# Side-chain choices in a nanobody against an ArsR-family regulator

The starting design is a nanobody modelled against a DNA-binding transcriptional regulator of the ArsR family. Its CDR2 loop reaches the target's N-terminus, a strand and a basic helical surface, while CDR3 and part of the framework lie against a neighboring turn. All structures and binding changes here come from computation, and none has been checked by experiment.

Target sequence: MRDLAHPDVTEIRLEAVLHALADPQRLEIVRCLAVADREVPCSEVDLAVSKSTITHHYRVLREAGVIRQVYRGTAKMNSLRRDDLDALFPGLLDSVIRAACRRRDVGHPA

Starting nanobody: DVQLQESGGGLVQAGGSLRLSCAASGSIDSFDVVGWWRQAPGKEREFVARIDDEGDIDLADSVKGRFTISIDSAENTLALQMNRLKPEDTAVYYCFALEKEQYWGQGTQVTVSS

Backbone model:
Amino acid sequence: MRDLAHPDVTEIRLEAVLHALADPQRLEIVRCLAVADREVPCSEVDLAVSKSTITHHYRVLREAGVIRQVYRGTAKMNSLRRDDLDALFPGLLDSVIRAACRRRDVGHPA
Amino acid sequence: DVQLQESGGGLVQAGGSLRLSCAASGSIDSFDVVGWWRQAPGKEREFVARIDDEGDIDLADSVKGRFTISIDSAENTLALQMNRLKPEDTAVYYCFALEKEQYWGQGTQVTVSS
């Protein structure tokens, strides 16, 4: 079973990563993946948007090198490319995740 | 709750063709992945083909060049066109779909006689 195409580590660009993270819904995807800290299916992230919009967001994150998508049997699984991003851009992903978590805890109470 | 129903199975001679269809109770375009798996007697269920939500298609090496997977959005069905069938393609073929959960059809028997 073939995996989806991802940029090699040497192809990952800072501006592409920043662009991919500059969207509230893509930030929520990244926050959820960081909290889970494992491979998770798309359905574990609840976004109140259309299926085509969800598909677009995951593709933008994948093509920028922020996430890795792999197939496990029938499931498409998602994870952060944490080691790659930490090596290329030390501290960037952690800072973004911390900011996204803070906004959720303070700005959007249940 | 999604229900999947396969059709089009049957008996065919080696070298022949069959077309399987899978009807879904929900919109087939709403799934992350749709596809086909098969199970021969005494064997584990194995991957045959899939289409994901980006339109990316994958086929098992054993069926590449012989099988084609497609979606008919107008009829809300998933199809598997099977050409140049071999006795080793004999199995129960299962439709599957992934949304929040994995859904499986009941299966349709395909028997390829030599």

Numbering runs sequentially along each chain, without an antibody scheme. The binder's Asp32, Asp52, Asp53 and Glu54 form salt bridges among the target's Lys51, Arg59, Arg62 and Lys76. Binder Trp37, Phe96, Gln102 and Trp104 gather around target Thr74.

Each candidate is built from and compared with the template, the best design so far.

## Arg50 to Ile

Arg50, in CDR2, rests against the target's Met1 and Tyr71 and hydrogen-bonds to the backbone of target Arg2. Can a branched hydrocarbon do its job?

Prediction: The substitution strongly destabilizes the modelled complex, and the template stays. No reliable pose emerges. Isoleucine probably lacks the reach to pack as arginine does, and its side chain cannot hydrogen-bond.

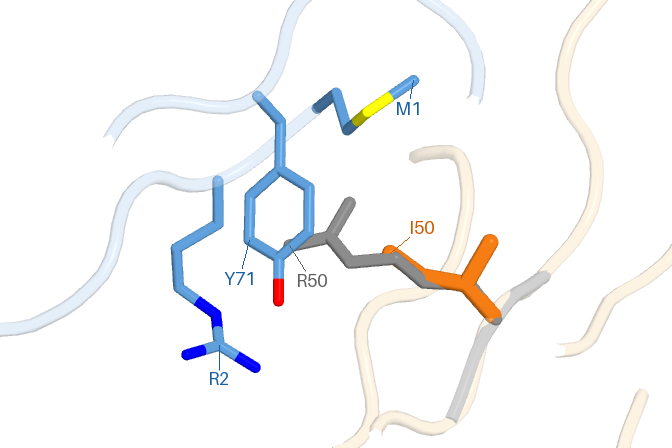
Arg50 to Ile, overlaid on the template's pose near Met1, Arg2 and Tyr71, with the old side chain gray, the new one orange and target residues blue. Each close-up shows one of several predicted models, with close polar atoms joined by dashes; the text follows the consensus of the predictions, so the two can differ.

## Asp32 to Tyr and Asp56 to Glu

Asp32 in CDR1 pairs with the target's Lys51, and Asp56 in CDR2 with its Arg2. What happens when one acid turns aromatic and the other grows longer?

Prediction: The pair is computed to be unfavorable and is dropped. The binder's placement becomes uncertain. Losing the charge opposite Lys51 is a plausible cause, though the two effects cannot be separated.

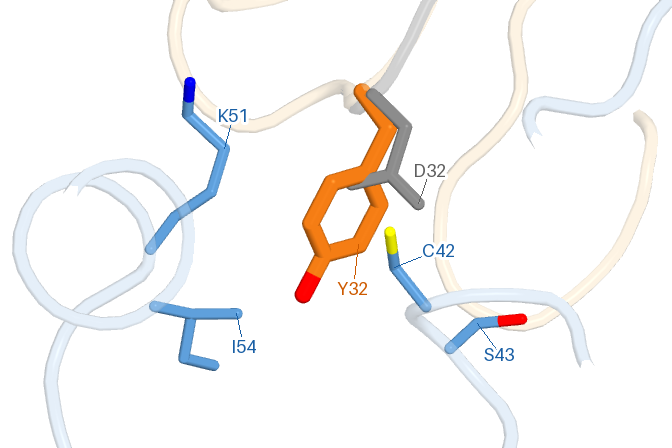
Asp32 to Tyr, with target Cys42, Ser43 and Lys51.

## Asp29 to Glu and Asp56 to Tyr

Asp29 in CDR1 only grazes the target's Lys51, while Asp56 has its salt bridge to target Arg2. Is a longer acid at one site and a ring at the other a good trade?

Prediction: This candidate is predicted to destabilize the complex, so the template stands. With no dependable pose, the cause is unclear. Tyrosine gives up a charge and adds bulk, but Glu29 may contribute too.

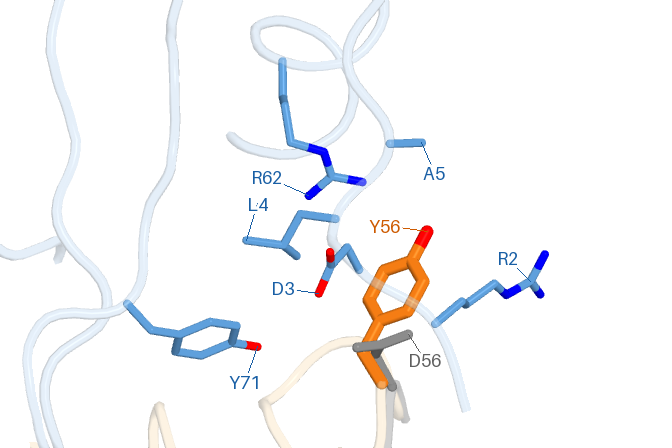
Asp56 to Tyr, with target Arg2, Asp3 and Leu4.

## Asp53 to Arg and Glu54 to Asp

In CDR2, Asp53 bridges the target's Lys51 and Lys76 and hydrogen-bonds to its Thr55. Glu54 pairs with target Arg59 and Arg62. How does this surface take a reversed charge and a shorter acid?

Prediction: The combination is computed to be highly unfavorable and is discarded. The model finds no convincing arrangement. An arginine between two lysines would likely be repelled, and Asp54 may fall short of its partners.

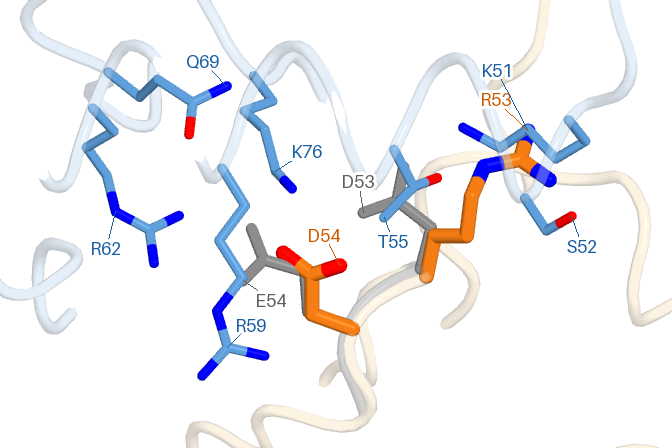
Asp53 to Arg and Glu54 to Asp, overlaid on the template's pose near target Lys51, Thr55, Arg59, Arg62 and Lys76.

## Ser30 to Gln

Ser30, in CDR1, just brushes the target's Lys51. Does a longer polar side chain make a difference?

Prediction: The change is computed to be roughly neutral, and the template is retained. Gln30 makes the same glancing contact, which suggests that this position contributes little.

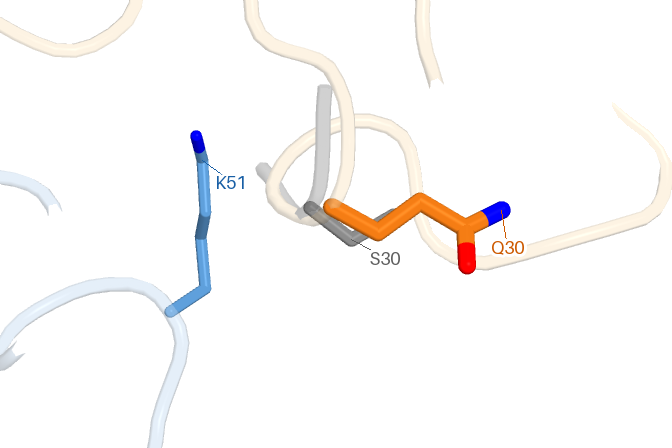
Ser30 to Gln, with target Lys51.

## Gln102 to Tyr

Gln102 in CDR3 lies against the target's Thr74 and hydrogen-bonds to it. Can tyrosine, which also has a polar tip, stand in?

Prediction: Tyrosine is predicted to destabilize the complex and is not kept. The pose is left in doubt. A rigid ring may be unable to put its hydroxyl where the flexible glutamine puts its amide.

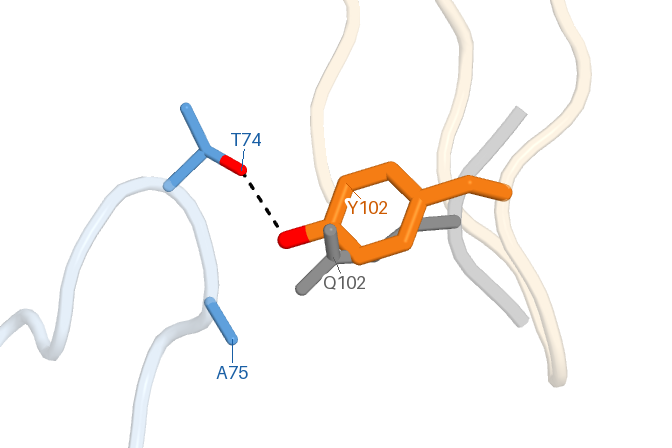
Gln102 to Tyr, with target Thr74 and Ala75.

## Asp52 to Leu

Asp52 in CDR2 hydrogen-bonds to the target's Tyr71 and forms a salt bridge with its Lys76. What if a similar shape comes without the charge?

Prediction: Leucine is computed to be very unfavorable, leaving the template in place. No trustworthy pose is found. Leucine can make neither polar interaction, so the site seems to need the carboxylate's chemistry as well as its shape.

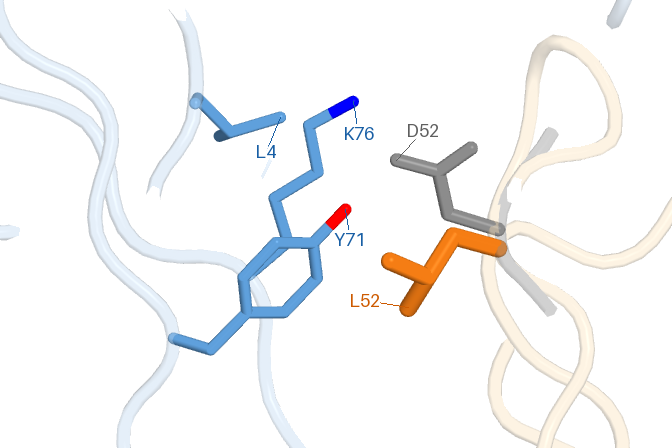
Asp52 to Leu, with target Tyr71 and Lys76.

## Asp32 to Lys and Arg50 to Gly

Asp32 faces the target's Lys51, and Arg50 spans its Met1, Arg2 and Tyr71. What follows from reversing one charge and removing the other side chain?

Prediction: Together they are predicted to destabilize the complex severely, and neither is adopted. The binder has no well-defined placement. Lys32 probably repels target Lys51 and Gly50 may leave a gap, but their shares are unknown.

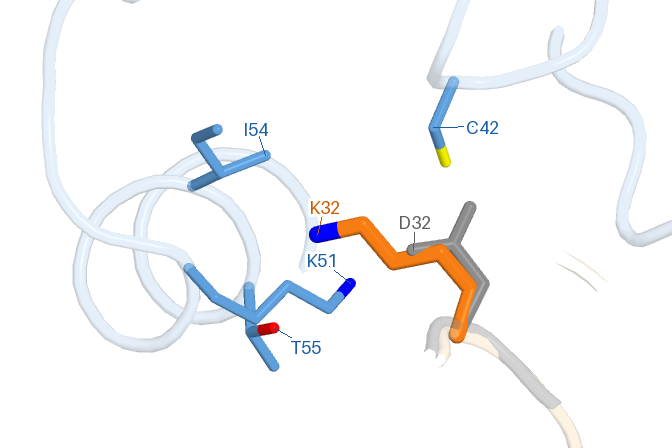
Asp32 to Lys, overlaid on the template's pose near target Cys42, Lys51 and Thr55.

## Arg50 to Lys

Lysine keeps the positive charge with which Arg50 lies among the target's Met1, Arg2 and Tyr71. Is that enough?

Prediction: The swap is computed to be unfavorable, though less so than isoleucine, and Arg50 stays. The pose is again uncertain. Arginine's flat guanidinium group, suited to packing on a ring, may matter beyond its charge.

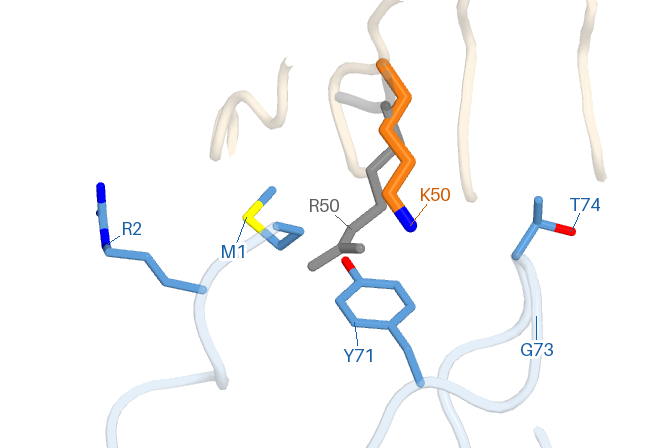
Arg50 to Lys, with target Met1, Arg2 and Tyr71.

## Ser30 to Asp and Asp53 to Ser

Ser30 is at the fringe of the target's Lys51, whereas Asp53 engages target Lys51, Thr55 and Lys76. Can the negative charge move from one position to the other?

Prediction: The move is predicted to destabilize the complex greatly and is set aside. No credible pose results. A peripheral acid probably cannot replace one held between two lysines, although neither substitution is tested alone.

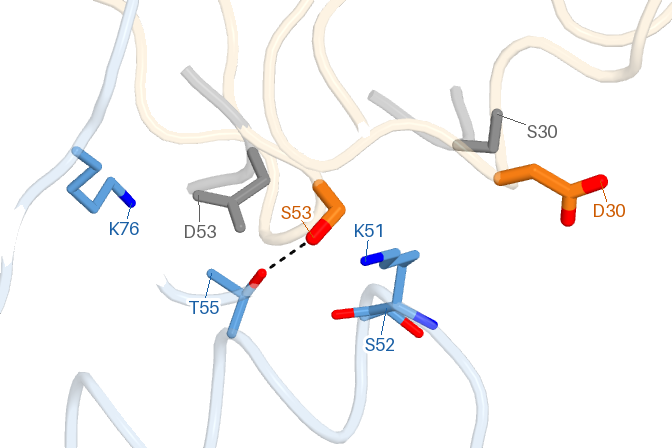
Ser30 to Asp and Asp53 to Ser, with target Lys51, Thr55 and Lys76.

## Phe96 to Ser

Phe96, at the base of CDR3, presses against the target's Thr74. What does trading its ring for a small hydroxyl group do?

Prediction: Serine is predicted to stabilize the complex, and this candidate becomes the template. Ser96 hardly meets Thr74, but binder Val33 now packs against target Tyr71, Thr74 and Ala75. Binder Lys100 loses target Ser43, and binder Trp104 loses Thr74. Removing the ring may let the target's turn settle closer to CDR1.

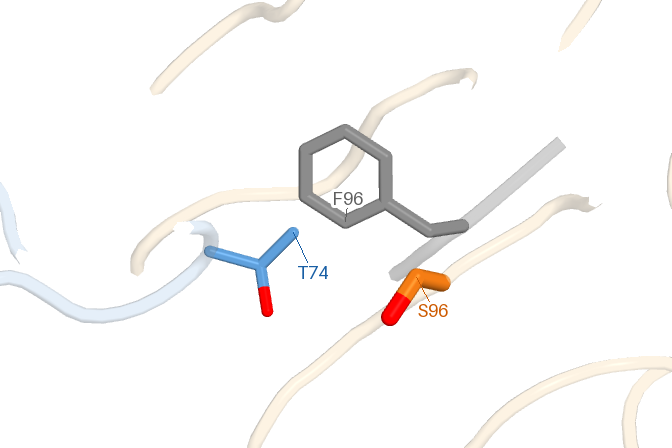
Phe96 to Ser, with target Thr74.

## Arg50 to Lys and Asp56 to Glu

In the new template, Arg50 still contacts the target's Met1, Arg2 and Tyr71, and Asp56 still pairs with that Arg2. How do two charge-preserving substitutions fare together?

Prediction: They are computed to be strongly unfavorable, so the Ser96 template remains. The model settles on no firm pose. Lys50 was already unfavorable alone, but because the template has changed, the larger penalty cannot be assigned to Glu56.

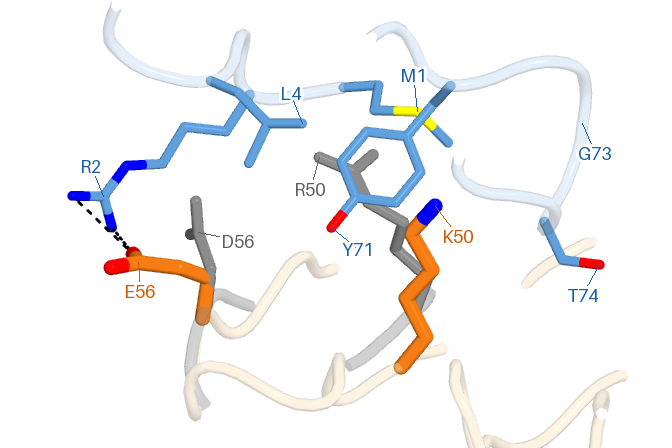
Arg50 to Lys and Asp56 to Glu, with target Met1, Arg2 and Tyr71.

## Asp56 to Ile and Asp58 to Gln

Asp56 forms a salt bridge with the target's Arg2. Asp58, also in CDR2, touches target Met1 and Arg2 and hydrogen-bonds to the latter's backbone. What comes of neutralizing both acids?

Prediction: This pair is computed to be favorable and enters the template. Ile56 packs along target Arg2, Asp3 and Leu4, while Gln58 has no lasting contact. Binder Phe47 and Arg50 let go of Met1, and Arg50 loses its backbone hydrogen bond. Nonpolar packing may be worth more than exposed polar contacts on this terminal loop, though neither substitution can take sole credit.

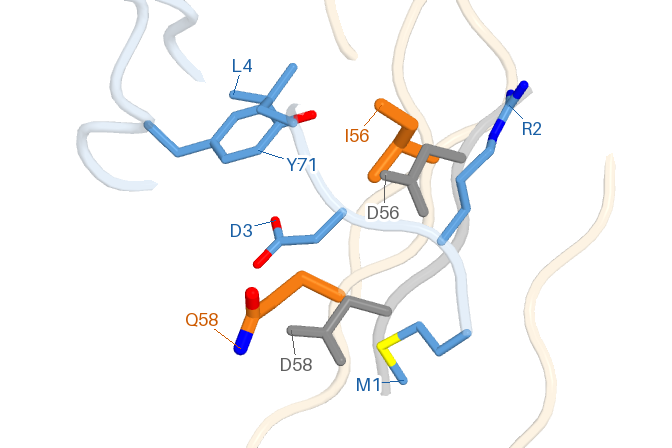
Asp56 to Ile and Asp58 to Gln, with target Met1, Arg2, Asp3 and Leu4.

## Asp32 to Leu

Asp32 now lies against the target's Cys42 as well as pairing with its Lys51. Does a hydrophobic side chain suit this spot?

Prediction: Leucine is predicted to destabilize the complex sharply, and Asp32 is retained. No pose is assigned with confidence. Every candidate lacking this acid has fared worse, and this single substitution best supports the inference that its salt bridge matters.

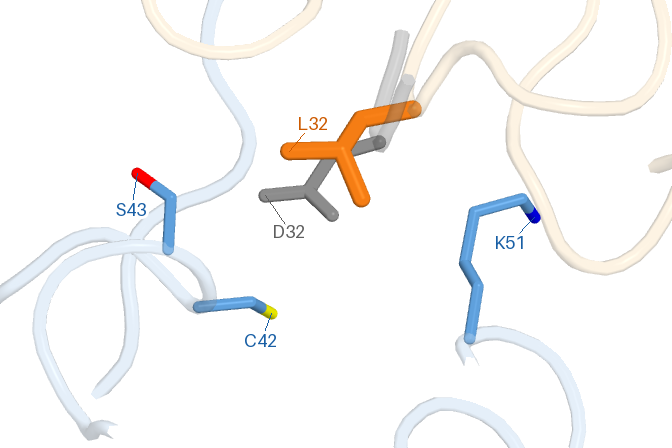
Asp32 to Leu, with target Cys42, Ser43 and Lys51.

## Val33 to Asn

Val33 in CDR1 nestles against the target's Tyr71, Thr74, Ala75 and Lys76. What does an amide of similar size bring?

Prediction: Asparagine is computed to be highly unfavorable and is not carried forward. It hydrogen-bonds to the backbone of target Thr74, but valine's packing disappears. Binder Asp32 also loses target Cys42, and binder Glu99 loses a backbone hydrogen bond to target Ser43. One new bond apparently cannot repay the loss of a snug nonpolar fit.

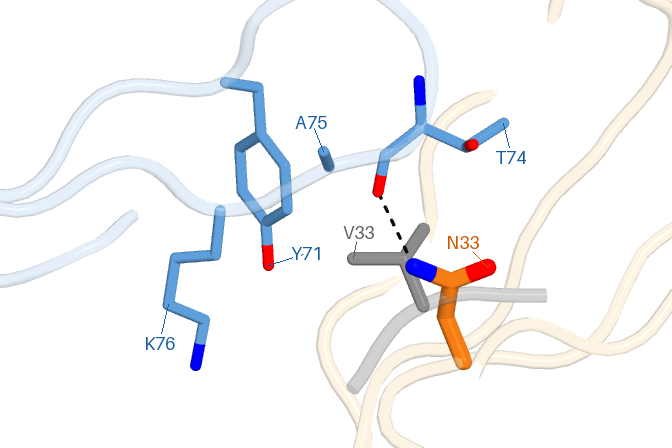
Val33 to Asn, with target Tyr71, Thr74, Ala75 and Lys76.

## Leu98 to His

Leu98 in CDR3 rests on the target's Ala75. How does a polar ring compare?

Prediction: Histidine is predicted to stabilize the complex substantially and joins the template. His98 keeps the Ala75 contact and both packs against and hydrogen-bonds to target Thr74. Binder Trp104 regains Thr74, while binder Val33 loses it and Glu54 gives up its salt bridge to target Arg59. The likely advantage is a hydrogen bond added without sacrificing packing at this position.

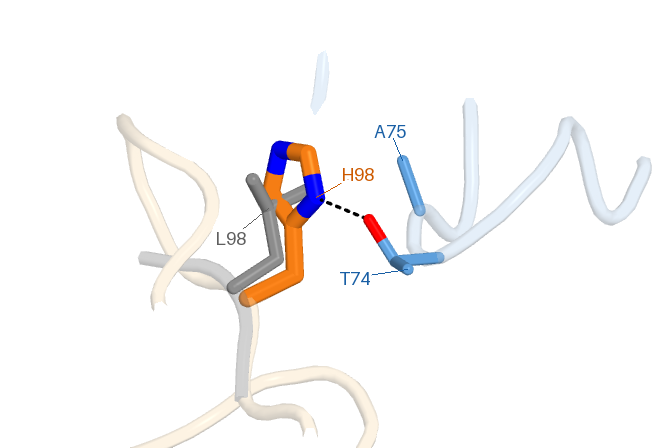
Leu98 to His, with target Thr74 and Ala75.

## What the target asks of a binder

The best design carries Phe96 to Ser, Asp56 to Ile, Asp58 to Gln and Leu98 to His. It is predicted to bind far better than the start, with a confidently modelled interface.

Final nanobody: DVQLQESGGGLVQAGGSLRLSCAASGSIDSFDVVGWWRQAPGKEREFVARIDDEGIIQLADSVKGRFTISIDSAENTLALQMNRLKPEDTAVYYCSAHEKEQYWGQGTQVTVSS

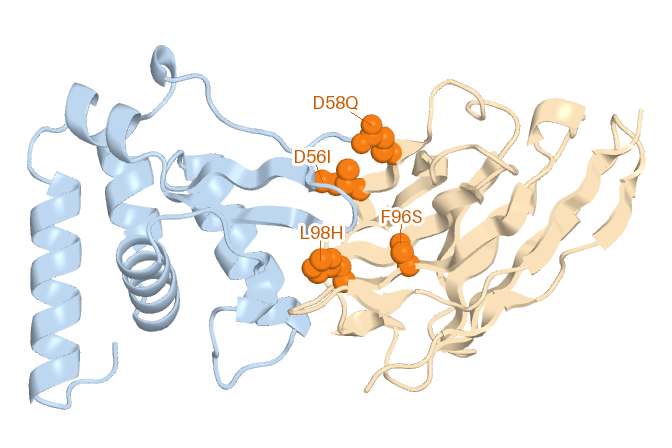
The final complex, with the target pale blue, the binder pale orange and side chains that differ from the start as orange spheres.

The predictions favor binder acids facing the target's basic surface: Asp32 at Lys51, Asp52 at Lys76 and Tyr71, and Asp53 between the two lysines. Binder Glu54 adds salt bridges to target Arg62 and Lys76, though it is never varied alone. Against target Tyr71, they favor arginine at binder position 50 and a compact nonpolar valine at 33.

Around target Thr74, the preferred binder residues are a small serine at 96 and hydrogen-bonding His98 and Gln102, with Trp37 and Trp104 supplying packing. Beside target Asp3 and Leu4, the predictions favor binder Ile56, tested only together with Gln58.

They argue against neutralizing or reversing the binder's acids at 32, 52 and 53, replacing Arg50 even with lysine, putting a bulky ring at 96 or 102, and trading Val33's packing for a lone hydrogen bond.